Q: The target is chromosomal protein MC1: MSEKKYFVLMENGKDTSTVYHNKQPRQAALKAANKGHKDIRLRERGTDKVHVFTGQRNQVPKPASAPAWLKGDTVWKANVSKVGIERL

The starting antibody Fv, with heavy (HC) and light (LC) chains each numbered sequentially, is: VH: QVQLVQSGAEVRKPGASVTVSCKTSGYTLGDPFMVWVRQAPGQGLEWMGVIDPENGETYFAQKFKGRVTLTRDTSTSTVFMELSSLRSDDTAIYYCARLEIDFYDDGEITIKDFWGQGTLVTVSS VL: DIVMTQSPLSLPVTPGEAASISCRSSQSVESSEGINYLDWYLQKPGQSPQLLIYLASKRYTGVPHRFSGSGSGTEFTLKISRVEAEDVGVYYCMQILYGMTFGQGTKVEIK

This is the structural model for those sequences.
């Protein structure tokens, strides 16, 4: 199985205390978007490589597989768009 | 961090009603759900119902329909569980829990929960 | 209504031993997209329940790797590879697809 990596969330050009442990940077970006981050910068720990995404949460139709107790027609879903990679 | 603080212990007589409050802090964006569970002395966990504090929608265990009312006050981030027509076998610790179910565009679903400290409700003559 | 049945109900273990708890549902708790809505909780003596495993096999944040969950549909297992003294308490499975239903609980204690 692919090895997970550590991605450090950055704000204002600096590392924060938030670290994601995921196989791919998009997965970490989705977690950041779910927390409300819109400009998402994730540094691979131990490198100068920064993955950049835009993020949002949108209301989408509730999936048929959702639990019965989730009433209503929509759920909030995190999504991201890749911007690119930056080097520090 | 998310914290849930419940109101204090209650003593009631059979036939009365009781209300337990649950205040939560540390909310993130999304649709947090508040779940109510009870545990009678020496017994297992029993789900009672769930409320969406944002819009007030509820879903109840069949056993408690008609006796349980769940409401919320969004301005104070507090939910309330009222149990009516109390009987002695309603003596239990009542827990609230915050259940977060999150959906991601890659198809992942995550679940987190946080539990209150429990509220002892004693029903005796 | 869906019934969740745990086995065993009492599980005395020697520290360092492996432990295995099964949970059977009266109907599938697997969604049409293959997601198993089955969670595992530990209630330590005098404490509120705490989540260990969600969606059958995913470890909750901070849960030691000695805990693992497996299974699908109607049959699920929680394993503890090396039981420690701090693992004593009552373990519950819970389905969350059709309302929420707890199993009866499995009391794990050091013998």
């Amino acid at each position: 199985m692919s090895e997970k990596k550590y991605f450090v969330l950055m704000e204002n050009g600096k590392d924060t205390s938030t670290v994601y442990h995921n196989k791919q940077p998009r997965q970490a970006a989705l977690k950041a978007a779910n927390k409300g981050h819109k400009d998402i910068r994730l540094r691979e720990r131990g490198t100068d490589k920064v993955h950049v995404f835009t993020g949002q949460r949108n209301q989408v139709p509730k999936p048929a597989s959702a639990p019965a107790w989730l009433k209503g027609d929509t759920v909030w879903k995190a999504n991201v768009s890749k911007v690119g990679i930056e080097r520090l | 961090q998310v914290q849930l603080v419940q109101s204090g212990a209650e003593v009631r007589k059979p036939g009365a009603s009781v209300t337990v409050s649950c205040k939560t802090s540390g909310y993130t964006l999304g649709d947090p759900f508040m779940v109510w569970v009870r545990q009678a002395p020496g017994q297992g966990l029993e789900w009672m119902g769930v409320i969406d504090p944002e819009n007030g929608e509820t879903y109840f265990a069949q056993k408690f329909k008609g006796r349980v009312t769940l409401t919320r006050d969004t301005s104070t981030s507090t939910v309330f569980m009222e149990l009516s027509s109390l009987r002695s076998d309603d003596t239990a610790i009542y827990y609230c829990a915050r259940l977060e179910i999150d959906f991601y565009d890659d198809g992942e679903i995550t679940i987190k929960d946080f539990w209150g400290q429990g509220t002892l409700v004693t029903v005796s003559s | 209504d869906i019934v969740m049945t745990q086995s065993p109900l009492s599980l005395p273990v020697t520290p360092g031993e492996a432990a295995s708890i099964s949970c059977r549902s009266s109907q599938s708790v697997e969604s049409s997209e293959g997601i198993n809505y089955l969670d595992w909780y530990l209630q330590k003596p005098g404490q509120s329940p705490q989540l260990l495993i969600y969606l059958a096999s995913k470890r909750y944040t901070g849960v030691p790797h000695r805990f693992s969950g497996s299974g699908s549909g109607t049959e699920f297992t929680l394993k503890i590879s090396r039981v420690e003294a701090e693992d004593v308490g009552v373990y519950y499975c819970m389905q969350i697809l059709y309302g929420m239903t707890f199993g009866q609980g499995t009391k794990v204690e050091i013998k």

A: Every structure here, and every gain, loss or tie in binding, is computed rather than measured.

Q: HC G30 grazes target R57, and LC S31 rests against target S65. Do HC G30A and LC S31A improve affinity?

A: Yes, predicted affinity improves, and this variant becomes the template for further changes. LC A31 still meets target S65, whose hydrogen bond with LC E33 gives way to one between its backbone and LC S32. That loop may settle better, though neither change is isolated.

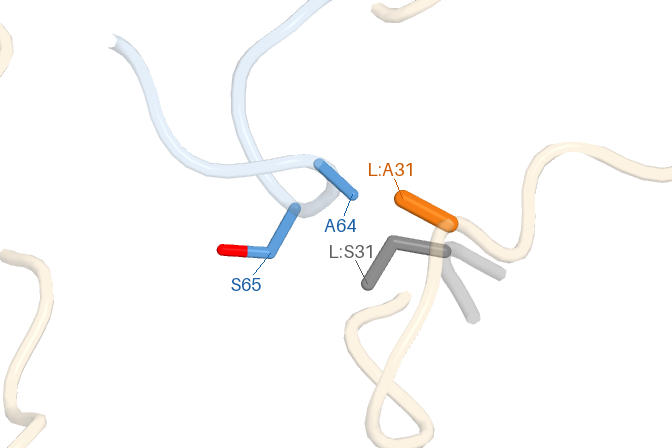
LC S31A beside target A64 and S65, with the old side chain gray, the new orange and the target blue. Only one of the repeated predictions is pictured each time, with dashes for its possible hydrogen bonds; the text follows the consensus of the predictions, so the two can differ.

Q: HC A30 brushes target R57, while HC D31 salt-bridges it and touches target W76. Does the HC A30P, D31N variant hold on more tightly?

A: Seemingly not; its modelled grip stays similar, so the template stays. HC N31 keeps target W76 but loses the salt bridge, which may therefore matter little.

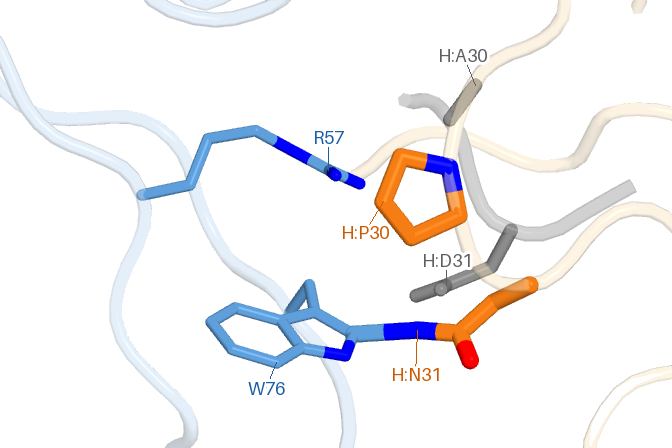
HC D31N and A30P near target R57 and W76.

Q: HC D102 and Y104 hydrogen-bond to target N34, HC L29's backbone to target R57, and LC S32 to target S65. Is HC L29Y, D102Y, Y104H with LC S32N an upgrade?

A: No, it's a large predicted downgrade. No reliable pose emerges, so blaming lost bonds to target N34 is only a guess.

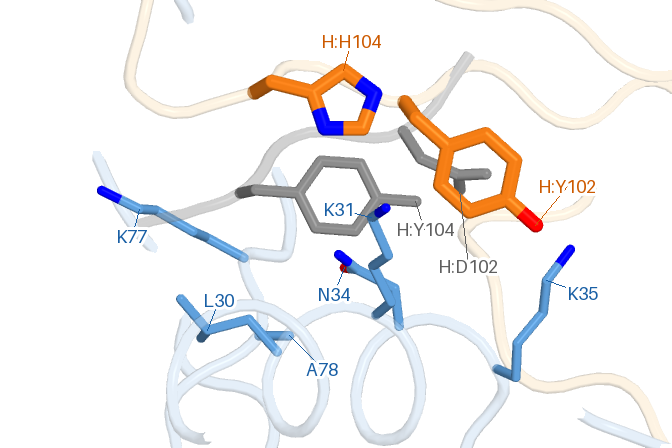
HC Y104H and D102Y near target L30, K31 and N34.

Q: HC Y104 also covers target L30 and K31, HC E108 pairs with that lysine, and LC A31 and L97 touch target S65 and P67. With HC Y104R, E108M and LC A31S, L97R, is binding stronger or weaker?

A: Far weaker, by prediction. The geometry is uncertain, but adding arginine and removing an acid near target K31 could cause repulsion.

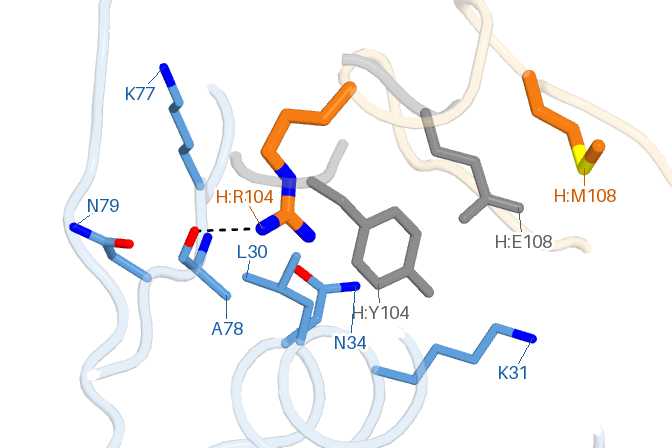
HC Y104R and E108M near target L30, K31 and N34.

Q: HC D102 and Y104 share target N34, while the backbones of LC I96 and L97 bond to target W69 and A68. Is HC D102S, Y104H with LC I96L, L97F better, worse or the same?

A: Much worse, as computed. Two contact patches change together, and no dependable structure shows which suffers.

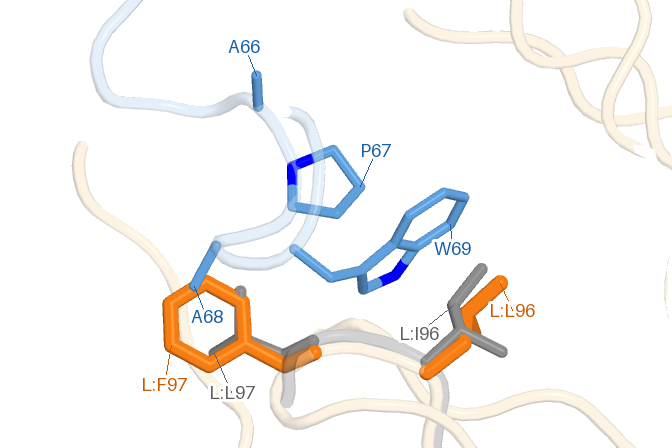
LC L97F and I96L, overlaid on the template's pose, near target P67, A68 and W69.

Q: HC A30P and D31N return beside target R57 and W76, now with HC K112S and D113F. The old lysine sits near target K35; HC D113 has no stable contact. Would dropping this variant mean missing a better binder?

A: Yes, keep it; predicted binding improves, making it the template. HC N31 hydrogen-bonds to target W76, while HC S112 and F113 make no lasting contact. Since the first pair alone is neutral, the second pair probably matters, perhaps by relieving repulsion between the lysines.

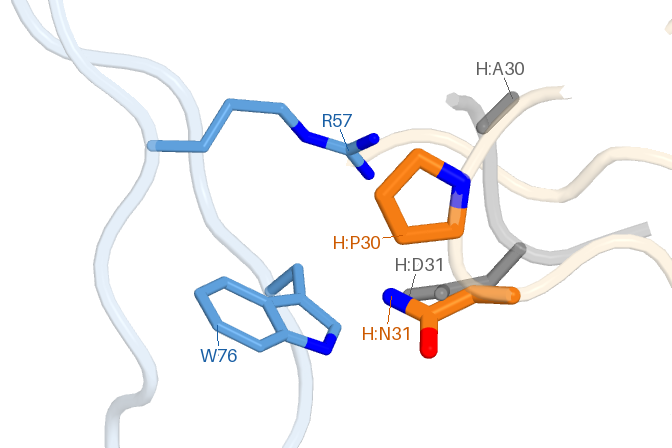
HC D31N and A30P beside target R57 and W76.

Q: LC Y37 lies along target S65 to P67, LC I96 and L97 bond to target W69 and A68, and HC D102 to target N34. Does HC D102Q with LC Y37L, I96A, L97E give better affinity?

A: No, predicted affinity is far poorer. The backbone bonds at LC 96 and 97 survive, but HC Q102 and LC L37 lose their hydrogen bonds, and the leucine reaches only target P67. Those losses plausibly contribute.

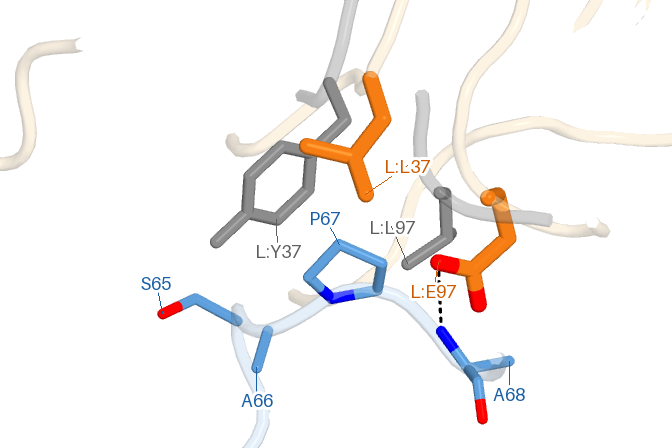
LC L97E and Y37L along target S65 to A68.

Q: HC F33 touches target W69 and L70, HC E57 skims target K71, and HC D105 salt-bridges target R26 and K77. Do HC F33I, E57Y and D105E, plus LC Y37L again, tighten the hold?

A: Seemingly not; the modelled grip loosens. HC Y57 settles against target K71, but HC E105 keeps only the bridge to target R26, and LC L37 again loses target S65. Leucine may be too short there, though the blame could be shared.

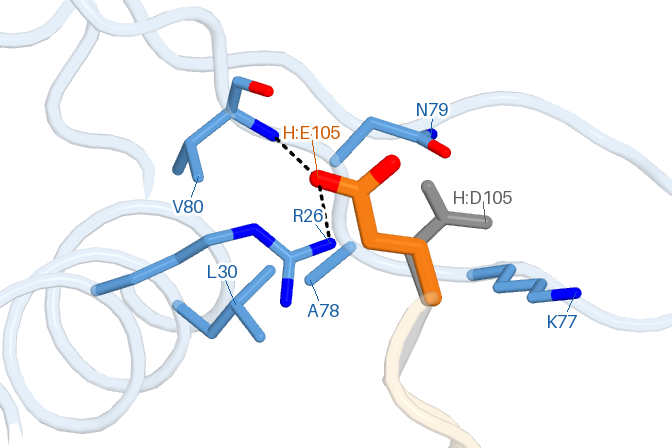
HC D105E among target R26, K77, A78 and N79.

Q: HC P30 and E57 graze target R57 and K71, HC L99 touches target W69, and HC Y104 lies on the target's L30 to N34 helix. Is HC P30T, E57D, L99N, Y104D an upgrade?

A: No, it's a steep computed downgrade. HC T30 gains a bond to target N34's backbone, but HC N99 and D104 disengage. Small polar groups probably cannot replace that hydrophobic packing.

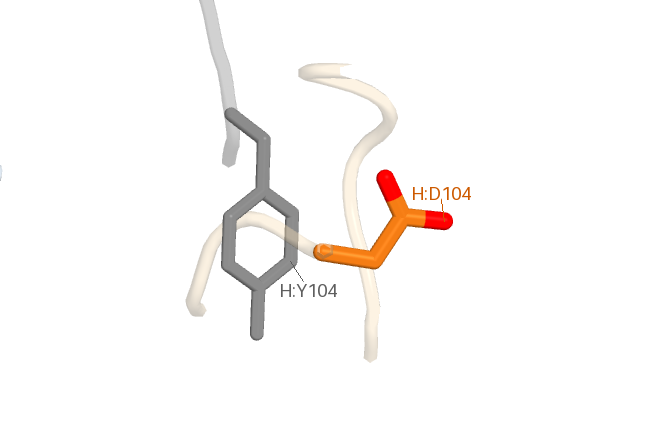
HC Y104D, with the template overlaid on the new pose and no target residue near enough to draw.

Q: HC N31 bonds to target W76, HC Y59 touches target W69, and HC T110 and LC I35 skim target K31 and S65. Which word fits binding with HC N31W, Y59W, T110A and LC I35N: stronger or weaker?

A: Weaker, by a wide predicted margin. The tryptophans might crowd the interface, but the pose is too uncertain to tell.

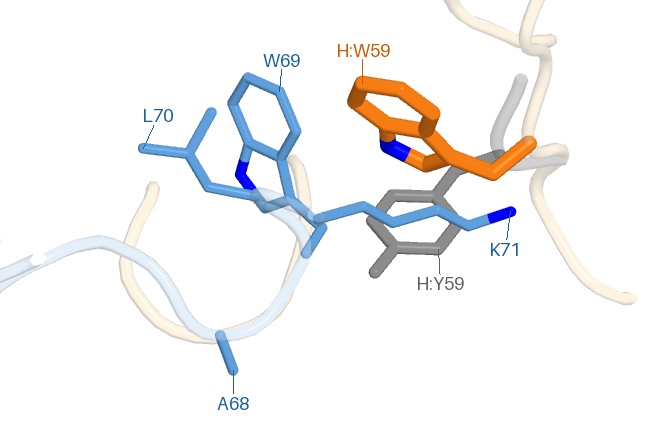
HC Y59W, overlaid on the template's pose, near target A68 to K71.

Q: HC Y27 lacks a steady partner, HC N31 holds target W76, HC D105 pairs with target R26 and K77, and LC L97 touches target P67. Is HC Y27D, N31V, D105W with LC L97V better, worse or the same?

A: Worse, in the predictions. HC V31 releases target W76, and HC W105 keeps its backbone bond to target A78 but cannot form salt bridges. That basic patch likely prefers an acid.

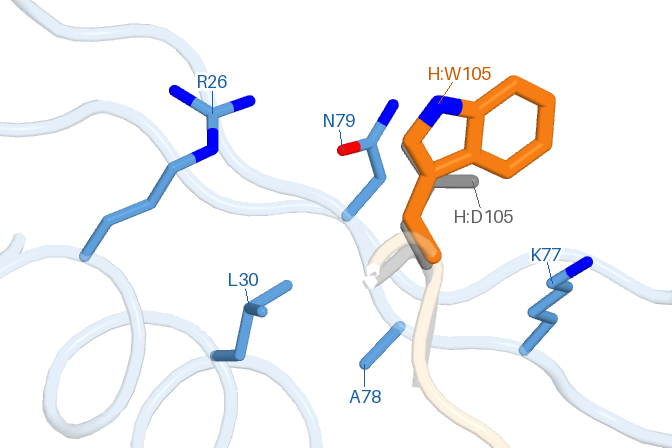
HC D105W among target R26, K77, A78 and N79.

Q: HC L29 lightly meets target N34, K35 and R57, and HC I109 grazes target S65. Would skipping HC L29A with I109Y mean missing a better binder?

A: No, drop it; expected binding declines. HC Y109 hydrogen-bonds to target S65, but HC Y104 loses its bond to target N34, and HC E108 its bridge to target K31. The loop may shift to accommodate tyrosine.

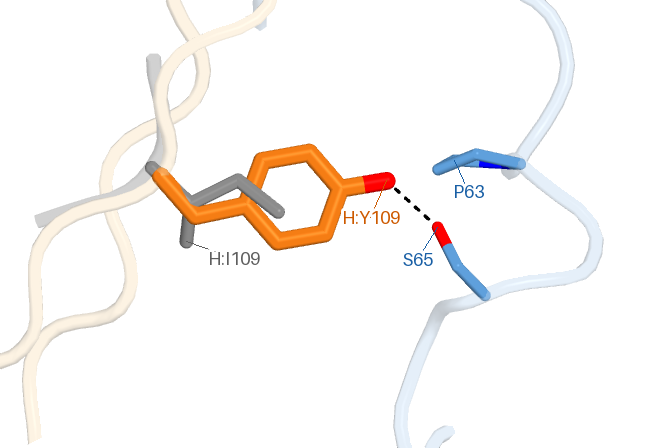
HC I109Y near target P63 and S65.

Q: HC L29 and P30 skirt target R57, HC N31 bonds to target W76, and HC Y104 spans the helix and target A78. Does HC L29D, P30I, N31W, Y104W raise affinity?

A: No, computed affinity is much poorer. HC W104 stays on the helix without its hydrogen bond, HC W31 disengages, and HC F103 loses its backbone pairing with target A78. Extra bulk may displace the loops.

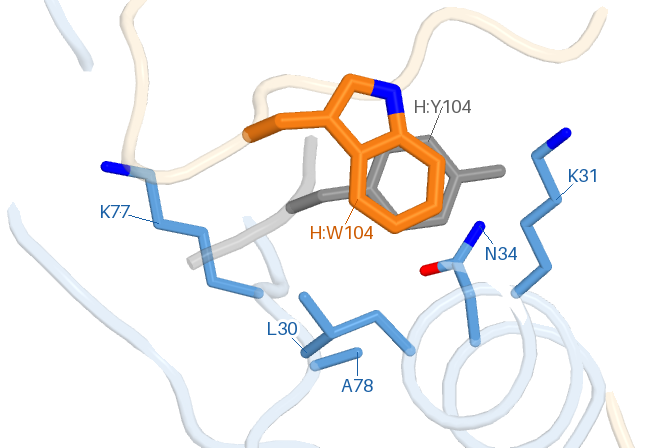
HC Y104W near target L30, K31, N34 and A78.

Q: HC I101 touches target P67 and W69, while LC S32 touches target A64 and bonds to target S65. Does HC I101L with LC S32T grip more tightly?

A: Seemingly not; the predicted grip is similar, and the template stands. HC L101 keeps only target P67, and LC T32 only the hydrogen bond, suggesting the lost packing is dispensable.

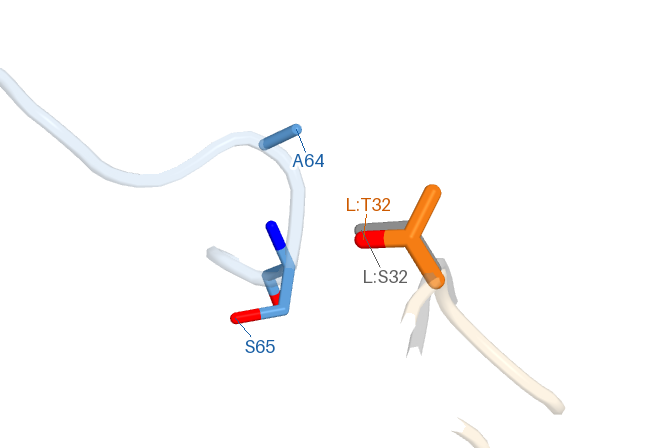
LC S32T beside target A64 and S65.

Q: HC L29 only brushes the target, while LC M100 leans on target W69. Is HC L29S with LC M100F an upgrade?

A: No, it's a predicted downgrade. HC S29 grazes target N34 and LC F100 still meets target W69, so the contacts offer no clear explanation.

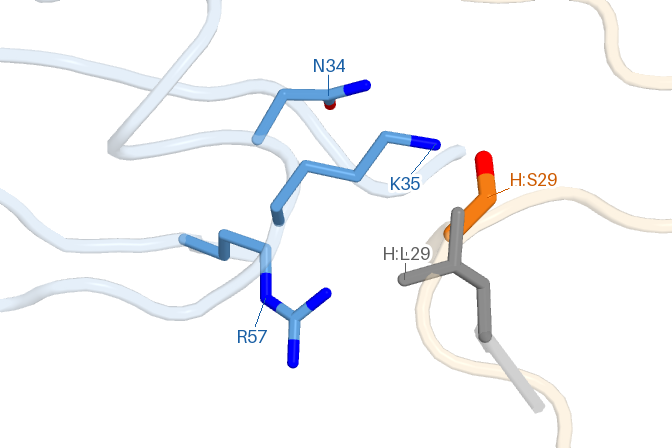
HC L29S near target N34, K35 and R57.

Q: HC I101 sits against target P67 and W69, HC T110 skims target K31, and LC Y60 has no steady contact. With HC L29S again, plus HC I101M, T110D and LC Y60S, is binding stronger or weaker?

A: Stronger, as modelled, and this becomes the template. HC M101 keeps both contacts, and HC D110 takes over the salt bridge to target K31 from HC E108. A better-placed acid may outweigh HC Y104's lost bond to target N34, but no change is isolated.

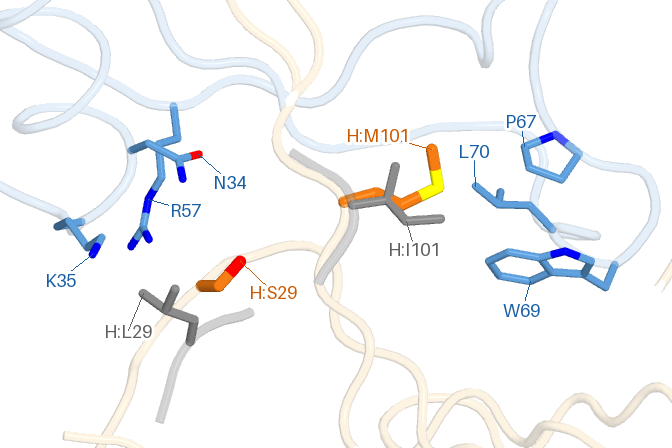
HC I101M and L29S near target N34, P67 and W69.

Q: HC L99 touches target W69, HC F103 lies against target P63, V75 and K77, LC S32 bonds to target S65, and LC E30 lacks a stable partner. Is HC L99R, F103Y with LC E30L, S32A better, worse or the same?

A: Worse, by prediction. HC Y103 keeps the same contacts, but HC R99, F33 and M101 all lose target W69, although HC W47 picks it up. A charge probably unsettles this hydrophobic pocket.

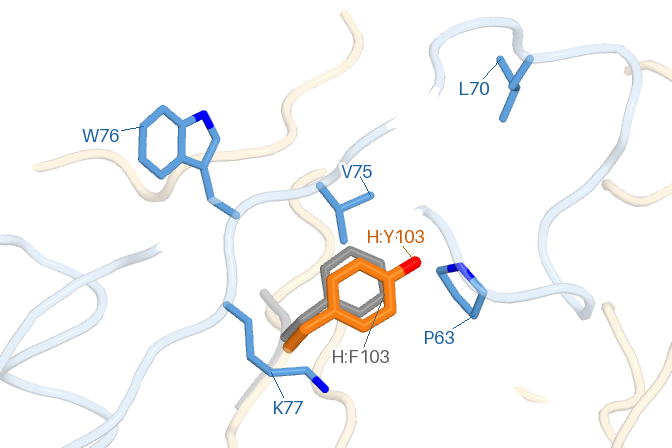
HC F103Y near target P63, V75 and K77.

Q: Which design comes out best overall?

A: The one carrying HC L29S, G30P, D31N, I101M, T110D, K112S and D113F, with LC S31A and Y60S. It has a confidently modelled interface and is predicted to bind far better than the start: VH: QVQLVQSGAEVRKPGASVTVSCKTSGYTSPNPFMVWVRQAPGQGLEWMGVIDPENGETYFAQKFKGRVTLTRDTSTSTVFMELSSLRSDDTAIYYCARLEMDFYDDGEIDISFFWGQGTLVTVSS VL: DIVMTQSPLSLPVTPGEAASISCRSSQSVEASEGINYLDWYLQKPGQSPQLLIYLASKRSTGVPHRFSGSGSGTEFTLKISRVEAEDVGVYYCMQILYGMTFGQGTKVEIK

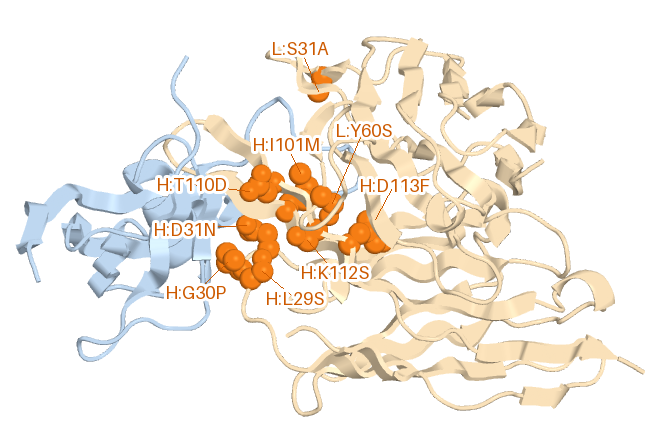
The whole final complex, target pale blue and binder pale orange, with side chains that differ from the start as orange spheres.

Q: What does this target want from a binder?

A: The predictions favor hydrophobic side chains around target W69, supplied by HC F33, V50, Y59, L99 and M101 and LC M100. They favor backbone pairing of HC F103 and D105 with target A78, tyrosines at HC 104 on the helix and LC 37 along target S65 to P67, and a small polar HC 31 beside target W76. Aspartates at HC 102, 105 and 110 suit target N34, R26 and K31, respectively.

They disfavor positive charge near target K31 and K35, polar or charged residues at HC 99, tryptophan at HC 31 and, above all, replacing HC Y104. Because the changes come in groups, each single-position preference remains an inference.